Engineer: The target is ADP-ribose pyrophosphatase: MRRSPSLAVDIIILIGNKLVLIKRENEPFKDCFAIPGGFVEYGETVETAAIREAKEETGLDVKNLSFFRVYSDPDRDPRGHTISIVFNGEGKGIPKAGDDARELYLFDLDKIPDNLAFDHNKIIQDFFEKYKVG

The starting antibody Fv, numbered sequentially along each chain, is: VH: QVQLVQSGAEVKKPGSSVKVSCKASGYTFTKLIVHWVRQAPGQGLEWMGVIWNPLRYTDYNQRFKGRVTITADESTSTAYMELSSLRSEDTAVYYCARRYNPDHELGYWGQGTLVTVSS VL: DIVMTQTPLSLSVTPGQPASISCRSSRSYVDDYGNDLPHWYLQKPGQSPQLLIYKGPPNNIGVPDRFSGSGSGTDFTLKISRVEAEDVGVYYCSQRDNSAYTFGQGTKLEIK

Backbone model:
Amino acid sequence: MRRSPSLAVDIIILIGNKLVLIKRENEPFKDCFAIPGGFVEYGETVETAAIREAKEETGLDVKNLSFFRVYSDPDRDPRGHTISIVFNGEGKGIPKAGDDARELYLFDLDKIPDNLAFDHNKIIQDFFEKYKVG
Amino acid sequence: QVQLVQSGAEVKKPGSSVKVSCKASGYTFTKLIVHWVRQAPGQGLEWMGVIWNPLRYTDYNQRFKGRVTITADESTSTAYMELSSLRSEDTAVYYCARRYNPDHELGYWGQGTLVTVSS
Amino acid sequence: DIVMTQTPLSLSVTPGQPASISCRSSRSYVDDYGNDLPHWYLQKPGQSPQLLIYKGPPNNIGVPDRFSGSGSGTDFTLKISRVEAEDVGVYYCSQRDNSAYTFGQGTKLEIK
Repeated sequence: MRRSPSLAVDIIILIGNKLVLIKRENEPFKDCFAIPGGFVEYGETVETAAIREAKEETGLDVKNLSFFRVYSDPDRDPRGHTISIVFNGEGKGIPKAGDDARELYLFDLDKIPDNLAFDHNKIIQDFFEKYKVG
Repeated sequence: QVQLVQSGAEVKKPGSSVKVSCKASGYTFTKLIVHWVRQAPGQGLEWMGVIWNPLRYTDYNQRFKGRVTITADESTSTAYMELSSLRSEDTAVYYCARRYNPDHELGYWGQGTLVTVSS
Repeated sequence: DIVMTQTPLSLSVTPGQPASISCRSSRSYVDDYGNDLPHWYLQKPGQSPQLLIYKGPPNNIGVPDRFSGSGSGTDFTLKISRVEAEDVGVYYCSQRDNSAYTFGQGTKLEIK
């Protein structure tokens, strides 16, 4: 048996000019904000996982799903060696928090909180640097 | 070669505090992620907590919550464990440890620091 | 609370003979992908604990082939096919939950 890192997806979801974040309900990073996401299930593509996790955690359908970047630092997740494949897209529908989220928030892009889980501060900063100011 | 070097043995009175240091050295130790484990005389290993400094994350064994504070100083590659309100039951060897690589097993251990709590 | 229970707590073995140490967890130990066995540690007399890897990464950190691990669910076993004098010490099984570790109470291995 060959051991491998876990695979996760995270989805940078925008509704207009607002970023969708969840507030984590459980450890690790309880009460911190996070990009919606989760582990890839056996037998699904990473794109399917991204759409599924976005719906499960936020209630939103994601349109124009686009790959952004892979985040693979072995120490980015205290739960274990986890690679995140990050997507971005446009959120459609009425947001509502999923089962493992305490609350769901929409933030103006100039008011993103500092207390983000995992490496999500870096992910969001990298995204806006690439797509907002050259 | 990776090394975790701890501060020397200490003798403390009940009710006081102790602060044990753990300096990481070796190749690139830019990520200060340090676990603390103690072992009372003749007893087994007991996990106390961890600092995951790059993520600004700490986690503690609830048995010690309120008495243990784990901190880090990246400029000196040193982690610290402070245990307050010491009791005779806190007499133990205190180890710092780090995972071997991304596999999350504790592969690197300090030499241990004996803390004796006596009146 | 997760409890790791080891049996036996003490073991006396003639050199060259096999040894077996059992570890039972109070809850199932499987990650989201069905991986991970308990980790095993050896503490030789007067020394710090050392990681003793028998399967999965990083089980290739120089552990002799005579050490092997097996099990599933909540029941796990460490086997030493031929005990040597250098194997003396206390063996601990360990389970990880996120960043936290739980250790068994230890099994002392002695040479007859």

Analyst: All structures and binding effects here are computed estimates that no experiment has tested.

Engineer: What happens with heavy Tyr57Ile, light Asp36Glu and light Ser99Arg?

Analyst: This mutant is expected to be a much weaker binder and has no reliable modeled pose. Heavy Tyr57 rests against target Pro28, Phe29 and Pro78, whereas light Ser99 only grazes Pro78 and light Asp36 has no consistent contact. Losing the aromatic ring is a plausible cause, though the edits cannot be separated.

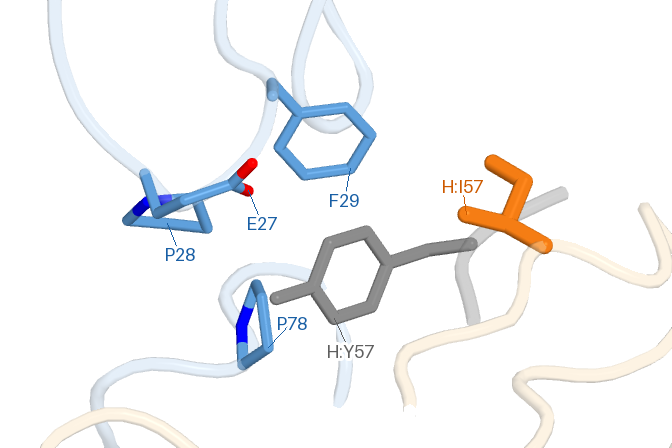
Heavy Tyr57Ile is overlaid on the parent pose near target Pro28, Phe29 and Pro78, with the old side chain gray, the new one orange and target residues blue. Dashes in these pictures mark polar contacts in a single prediction; only those that persist from model to model count as bonds in the text.

Engineer: How about heavy Trp52Tyr with light Tyr33Phe?

Analyst: The pair is predicted to be strongly deleterious, leaving the pose uncertain. In the parent sequence, heavy Trp52 hydrogen-bonds to the target's Asp75 backbone and lies against Pro78, while light Tyr33 touches target Ser6. Tyrosine may be unable to reproduce the indole's combination of a broad face and a well-placed donor.

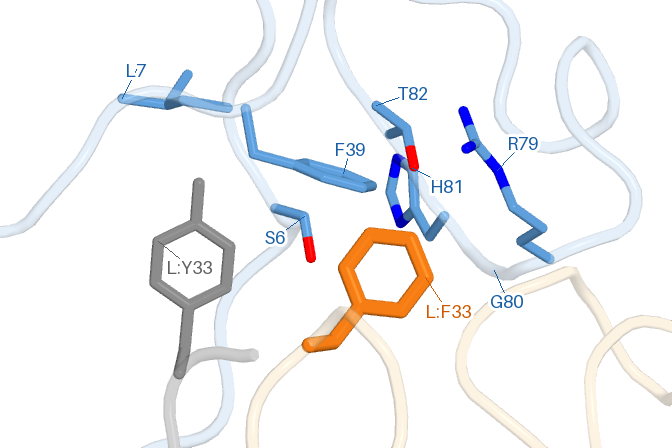
Light Tyr33Phe is overlaid on the parent pose near target Ser6, Phe39 and Arg79.

Engineer: And light Asn35Lys with light Arg96Glu?

Analyst: They are expected to hurt, and no dependable pose emerges. Light Asn35 has no regular partner, but light Arg96 hydrogen-bonds to the backbone of target Arg79. Glutamate cannot donate such a bond, which may explain the loss.

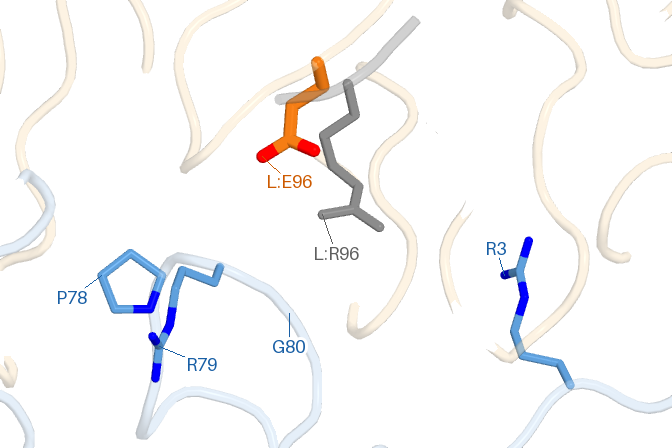
Light Arg96Glu is shown with target Pro78, Arg79 and Gly80.

Engineer: What about heavy Asn101His, heavy His104Phe and light Tyr33Phe?

Analyst: This mutant is predicted to bind more tightly and becomes the parent sequence. In heavy CDR3, His101 brushes target His81, where asparagine had no stable contact. Heavy Phe104 gives up histidine's contacts with target Gly80 and the His81 backbone, merely skimming Arg3. Light Phe33 still meets target Ser6. These contacts do not explain the gain, but tolerance of Phe33 here points to heavy Trp52Tyr as the earlier problem.

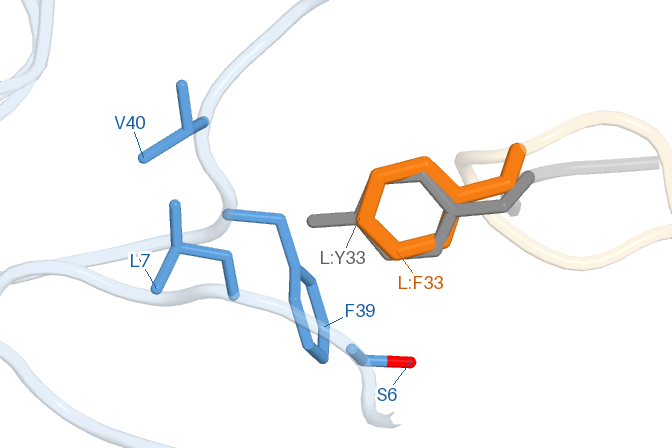
Light Tyr33Phe is shown with target Ser6, Leu7 and Phe39.

Engineer: What do heavy Arg99Leu, light Phe33Gln and light Leu37Gly do?

Analyst: Together they are predicted to be deleterious. Heavy Leu99 loses arginine's hydrogen bond to the target's Pro78 backbone, and light Gln33 only skims target Ser4, Pro5 and Ser6. Light position 37 has no lasting contact either way, and light Asp32 leaves target Phe39. Heavy Asp103 gains a salt bridge and light Tyr54 a hydrogen bond to target Arg3, apparently without compensating.

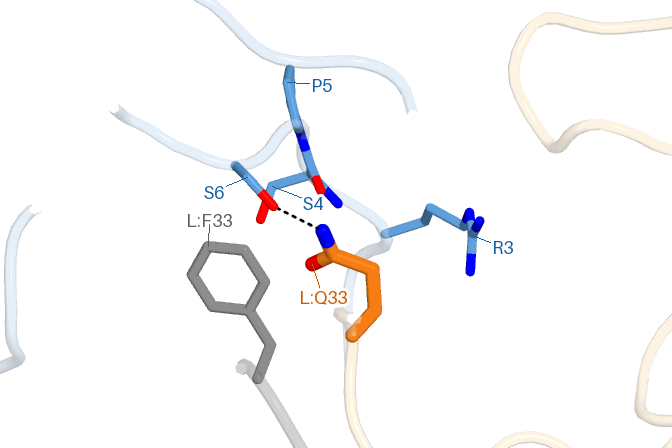
Light Phe33Gln is shown near target Ser4, Pro5 and Ser6, with the parent overlaid on the mutant pose.

Engineer: How does heavy Tyr57Arg fare alone?

Analyst: It is predicted to bind far more weakly, with no trustworthy pose. The target's Pro28, Phe29 and Pro78 form a nonpolar patch that probably suits a flat ring better than a flexible, charged chain.

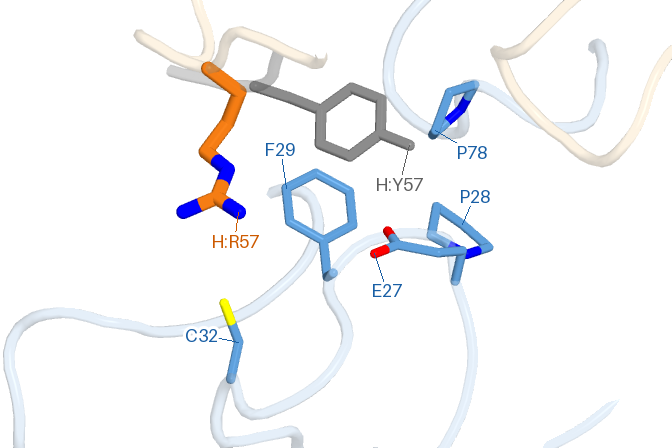
Heavy Tyr57Arg is shown with target Glu27, Pro28, Phe29 and Pro78.

Engineer: And heavy Tyr57Phe?

Analyst: A weaker binder is expected, though the drop is smaller than with arginine. Phenylalanine covers the same patch, and heavy Asp103 gains packing against target Arg3 and Gly80. The missing hydroxyl seems to matter, although no lost contact shows why.

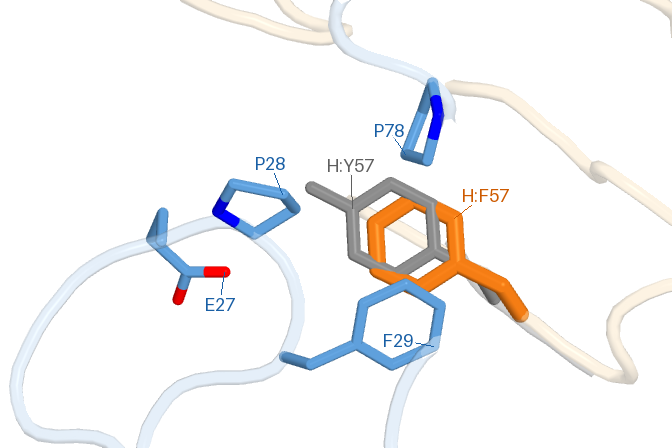
Heavy Tyr57Phe is shown with target Glu27, Pro28, Phe29 and Pro78.

Engineer: What comes of heavy Leu55Tyr, light Arg96Gly and light Asn98Phe?

Analyst: They are expected to hurt badly, and the binder's placement becomes unclear. Heavy Leu55 nestles against target Phe29, Arg76 and Phe118, where tyrosine may be too bulky. The light edits remove Arg96's backbone bond to target Arg79 and replace Asn98, which leans on that same residue. Any of these could contribute.

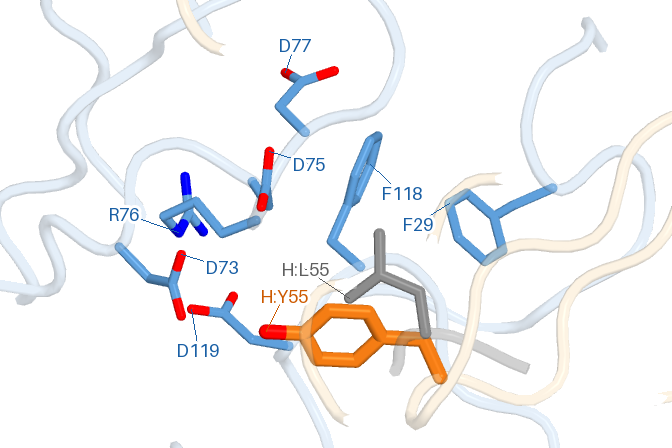
Heavy Leu55Tyr is shown with target Phe29, Arg76 and Phe118.

Engineer: What does heavy Phe104Glu change?

Analyst: It is predicted to be neutral. Glutamate turns a glancing contact with target Arg3 into a salt bridge. Heavy Tyr57 gains a hydrogen bond to target Glu27 and heavy Pro102 adds packing on target Asp75 and Gly80, while light Asp32 leaves target Phe39. The new charge pair may barely repay the cost of shedding water. The parent sequence stays.

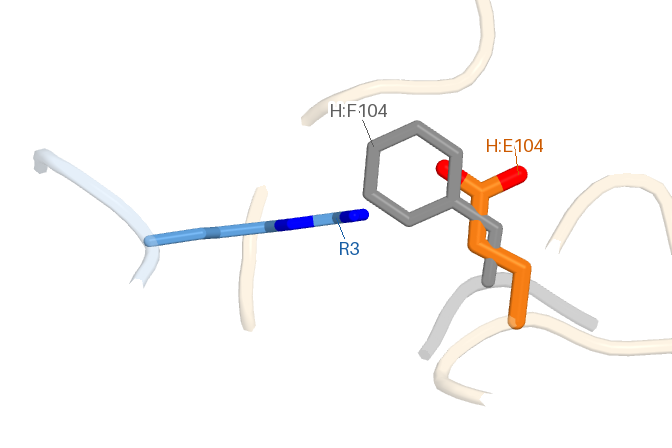
Heavy Phe104Glu is shown with target Arg3.

Engineer: How about heavy Leu55Tyr, heavy Pro102Arg and light Ser99Gly?

Analyst: Much weaker binding is predicted, without a convincing pose. The mutant replaces heavy Pro102, which sits against target Pro74, and removes light Ser99's side chain beside target Pro78. Both mutants carrying heavy Tyr55 fare poorly, consistent with crowding there, but neither isolates it.

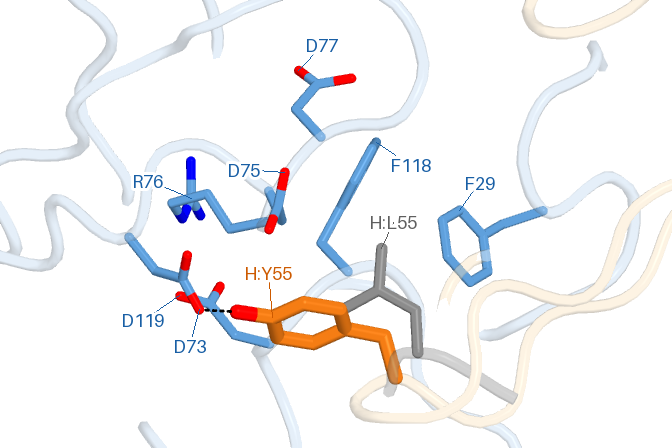
Heavy Leu55Tyr is shown among target Phe29, Asp75, Arg76 and Phe118.

Engineer: And light Asp32Arg with light Ser99Val?

Analyst: These edits are predicted to be beneficial, and both enter the parent sequence. Light Arg32 trades aspartate's contact with target Phe39 for faint ones with Ser6, Arg79, Gly80 and Thr82. Light Val99 packs against target Pro78, which serine only grazed, plausibly burying more nonpolar surface. Heavy Tyr57 also bonds to target Glu27, and heavy Pro102 reaches target Asp75 and Gly80. Neither edit can take sole credit.

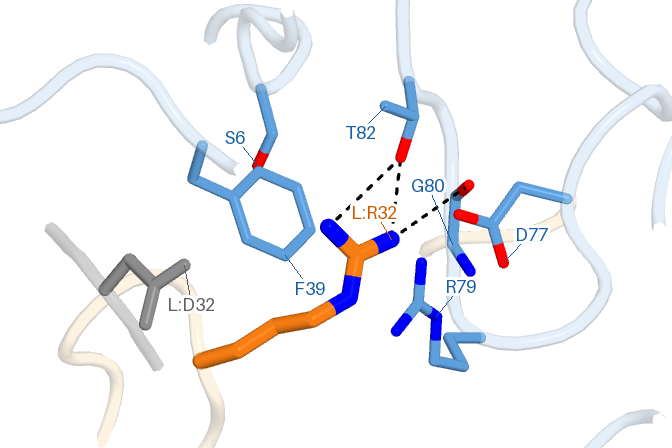
Light Asp32Arg is shown with target Ser6, Phe39, Arg79 and Thr82.

Engineer: What about heavy Pro102Glu, heavy Asp103Tyr and light Gly56Asp?

Analyst: The combination is predicted to be neutral and is not kept. Heavy positions 102 and 103 lose their hold on target Pro74, Asp75, Gly80 and His81, and light Asn98 leaves target Arg79. However, heavy Phe104 takes over at target Gly80 and His81, and heavy Glu105 forms a salt bridge with target Arg3. Light Asp56 just brushes the target's N-terminus. Heavy CDR3 seems able to compensate by rearranging.

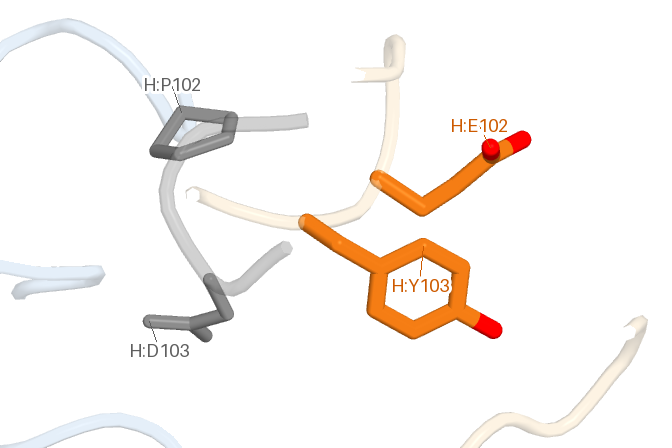
Heavy Pro102Glu and Asp103Tyr are shown with the parent overlaid on the mutant pose and no target residue close enough to draw.

Engineer: How does light Gly56Thr do?

Analyst: Binding is expected to stay about the same, so glycine remains. Threonine packs against target Arg3, which glycine scarcely reaches, but extra contact with this probably mobile terminus seems to be worth little.

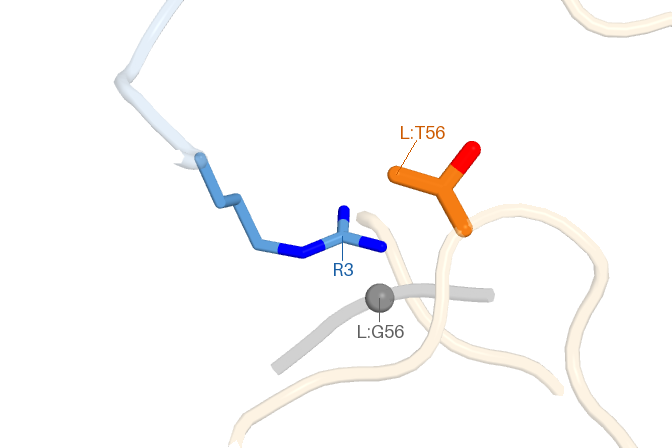
Light Gly56Thr is shown with target Arg3.

Engineer: And light Asn98Gln?

Analyst: It is expected to help and joins the parent sequence. Both amides lie against target Arg79. Glutamine's extra methylene may improve the fit, though the contacts show no clear difference.

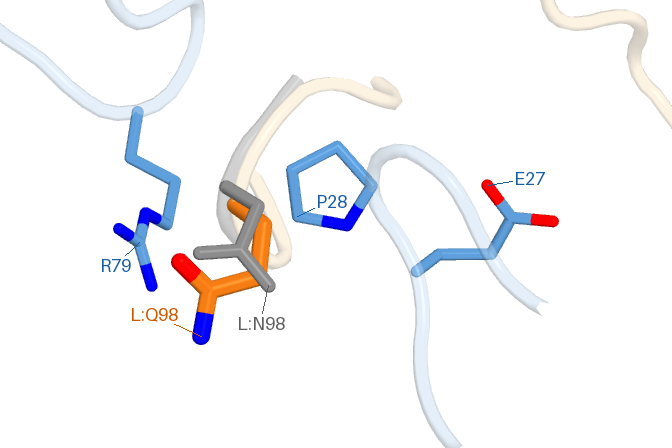
Light Asn98Gln is shown with target Glu27, Pro28 and Arg79.

Engineer: What happens with light Arg32Glu and light Lys55Leu?

Analyst: This mutant is predicted to bind more weakly. Light Arg32, which by now hydrogen-bonds to target Ser6, gives way to a glutamate resting on target Phe39, while light Phe33 gains contact with Ser6. Light position 55 only grazes target Arg3 either way, so losing the arginine is the likelier cause.

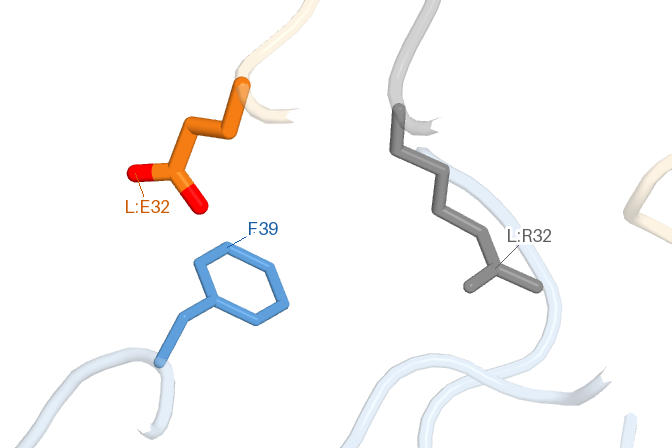
Light Arg32Glu is shown near target Phe39, with the parent overlaid on the mutant pose.

Engineer: Which design is best overall?

Analyst: It carries heavy Asn101His and His104Phe, plus light Asp32Arg, Tyr33Phe, Asn98Gln and Ser99Val. It is predicted to bind much more tightly than the start, with moderate confidence in the interface.

Its sequence is: VH: QVQLVQSGAEVKKPGSSVKVSCKASGYTFTKLIVHWVRQAPGQGLEWMGVIWNPLRYTDYNQRFKGRVTITADESTSTAYMELSSLRSEDTAVYYCARRYHPDFELGYWGQGTLVTVSS VL: DIVMTQTPLSLSVTPGQPASISCRSSRSYVDRFGNDLPHWYLQKPGQSPQLLIYKGPPNNIGVPDRFSGSGSGTDFTLKISRVEAEDVGVYYCSQRDQVAYTFGQGTKLEIK

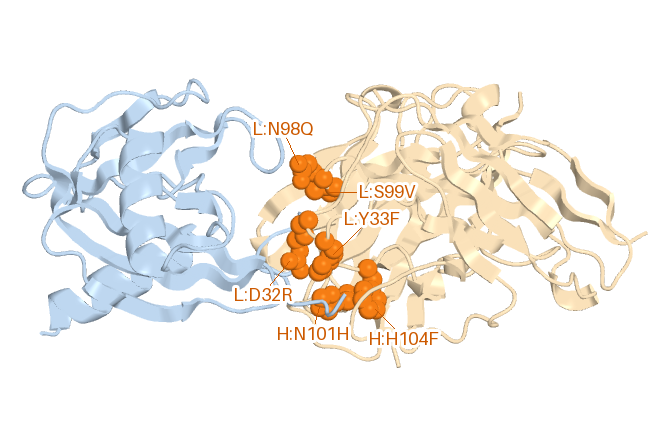
The final complex shows the target in pale blue, the binder in pale orange and side chains that differ from the start as orange spheres.

Engineer: What does this target want from a binder?

Analyst: The predictions favor a grip on the target loop from Asp73 to His81 and the neighboring Pro28 and Phe29. Heavy Trp52, Leu55 and Tyr57 supply nonpolar packing, with tyrosine preferred at 57, perhaps because its hydroxyl can reach target Glu27. Positively charged heavy Lys31 and Arg98 pair with target Asp75, and heavy Arg99 and light Arg96 donate hydrogen bonds to the loop's backbone. Heavy residues 101 to 103 cover target His81, with some room for substitution.

On the light chain, the models favor glutamine at 98 against target Arg79 and, as a pair, valine at 99 against target Pro78 and arginine at 32 near target Ser6. They argue against replacing heavy Tyr57 and, less directly, against changing heavy Trp52, enlarging heavy Leu55 or removing the backbone-binding arginines. Extra contacts with target Arg3 bring no predicted gain.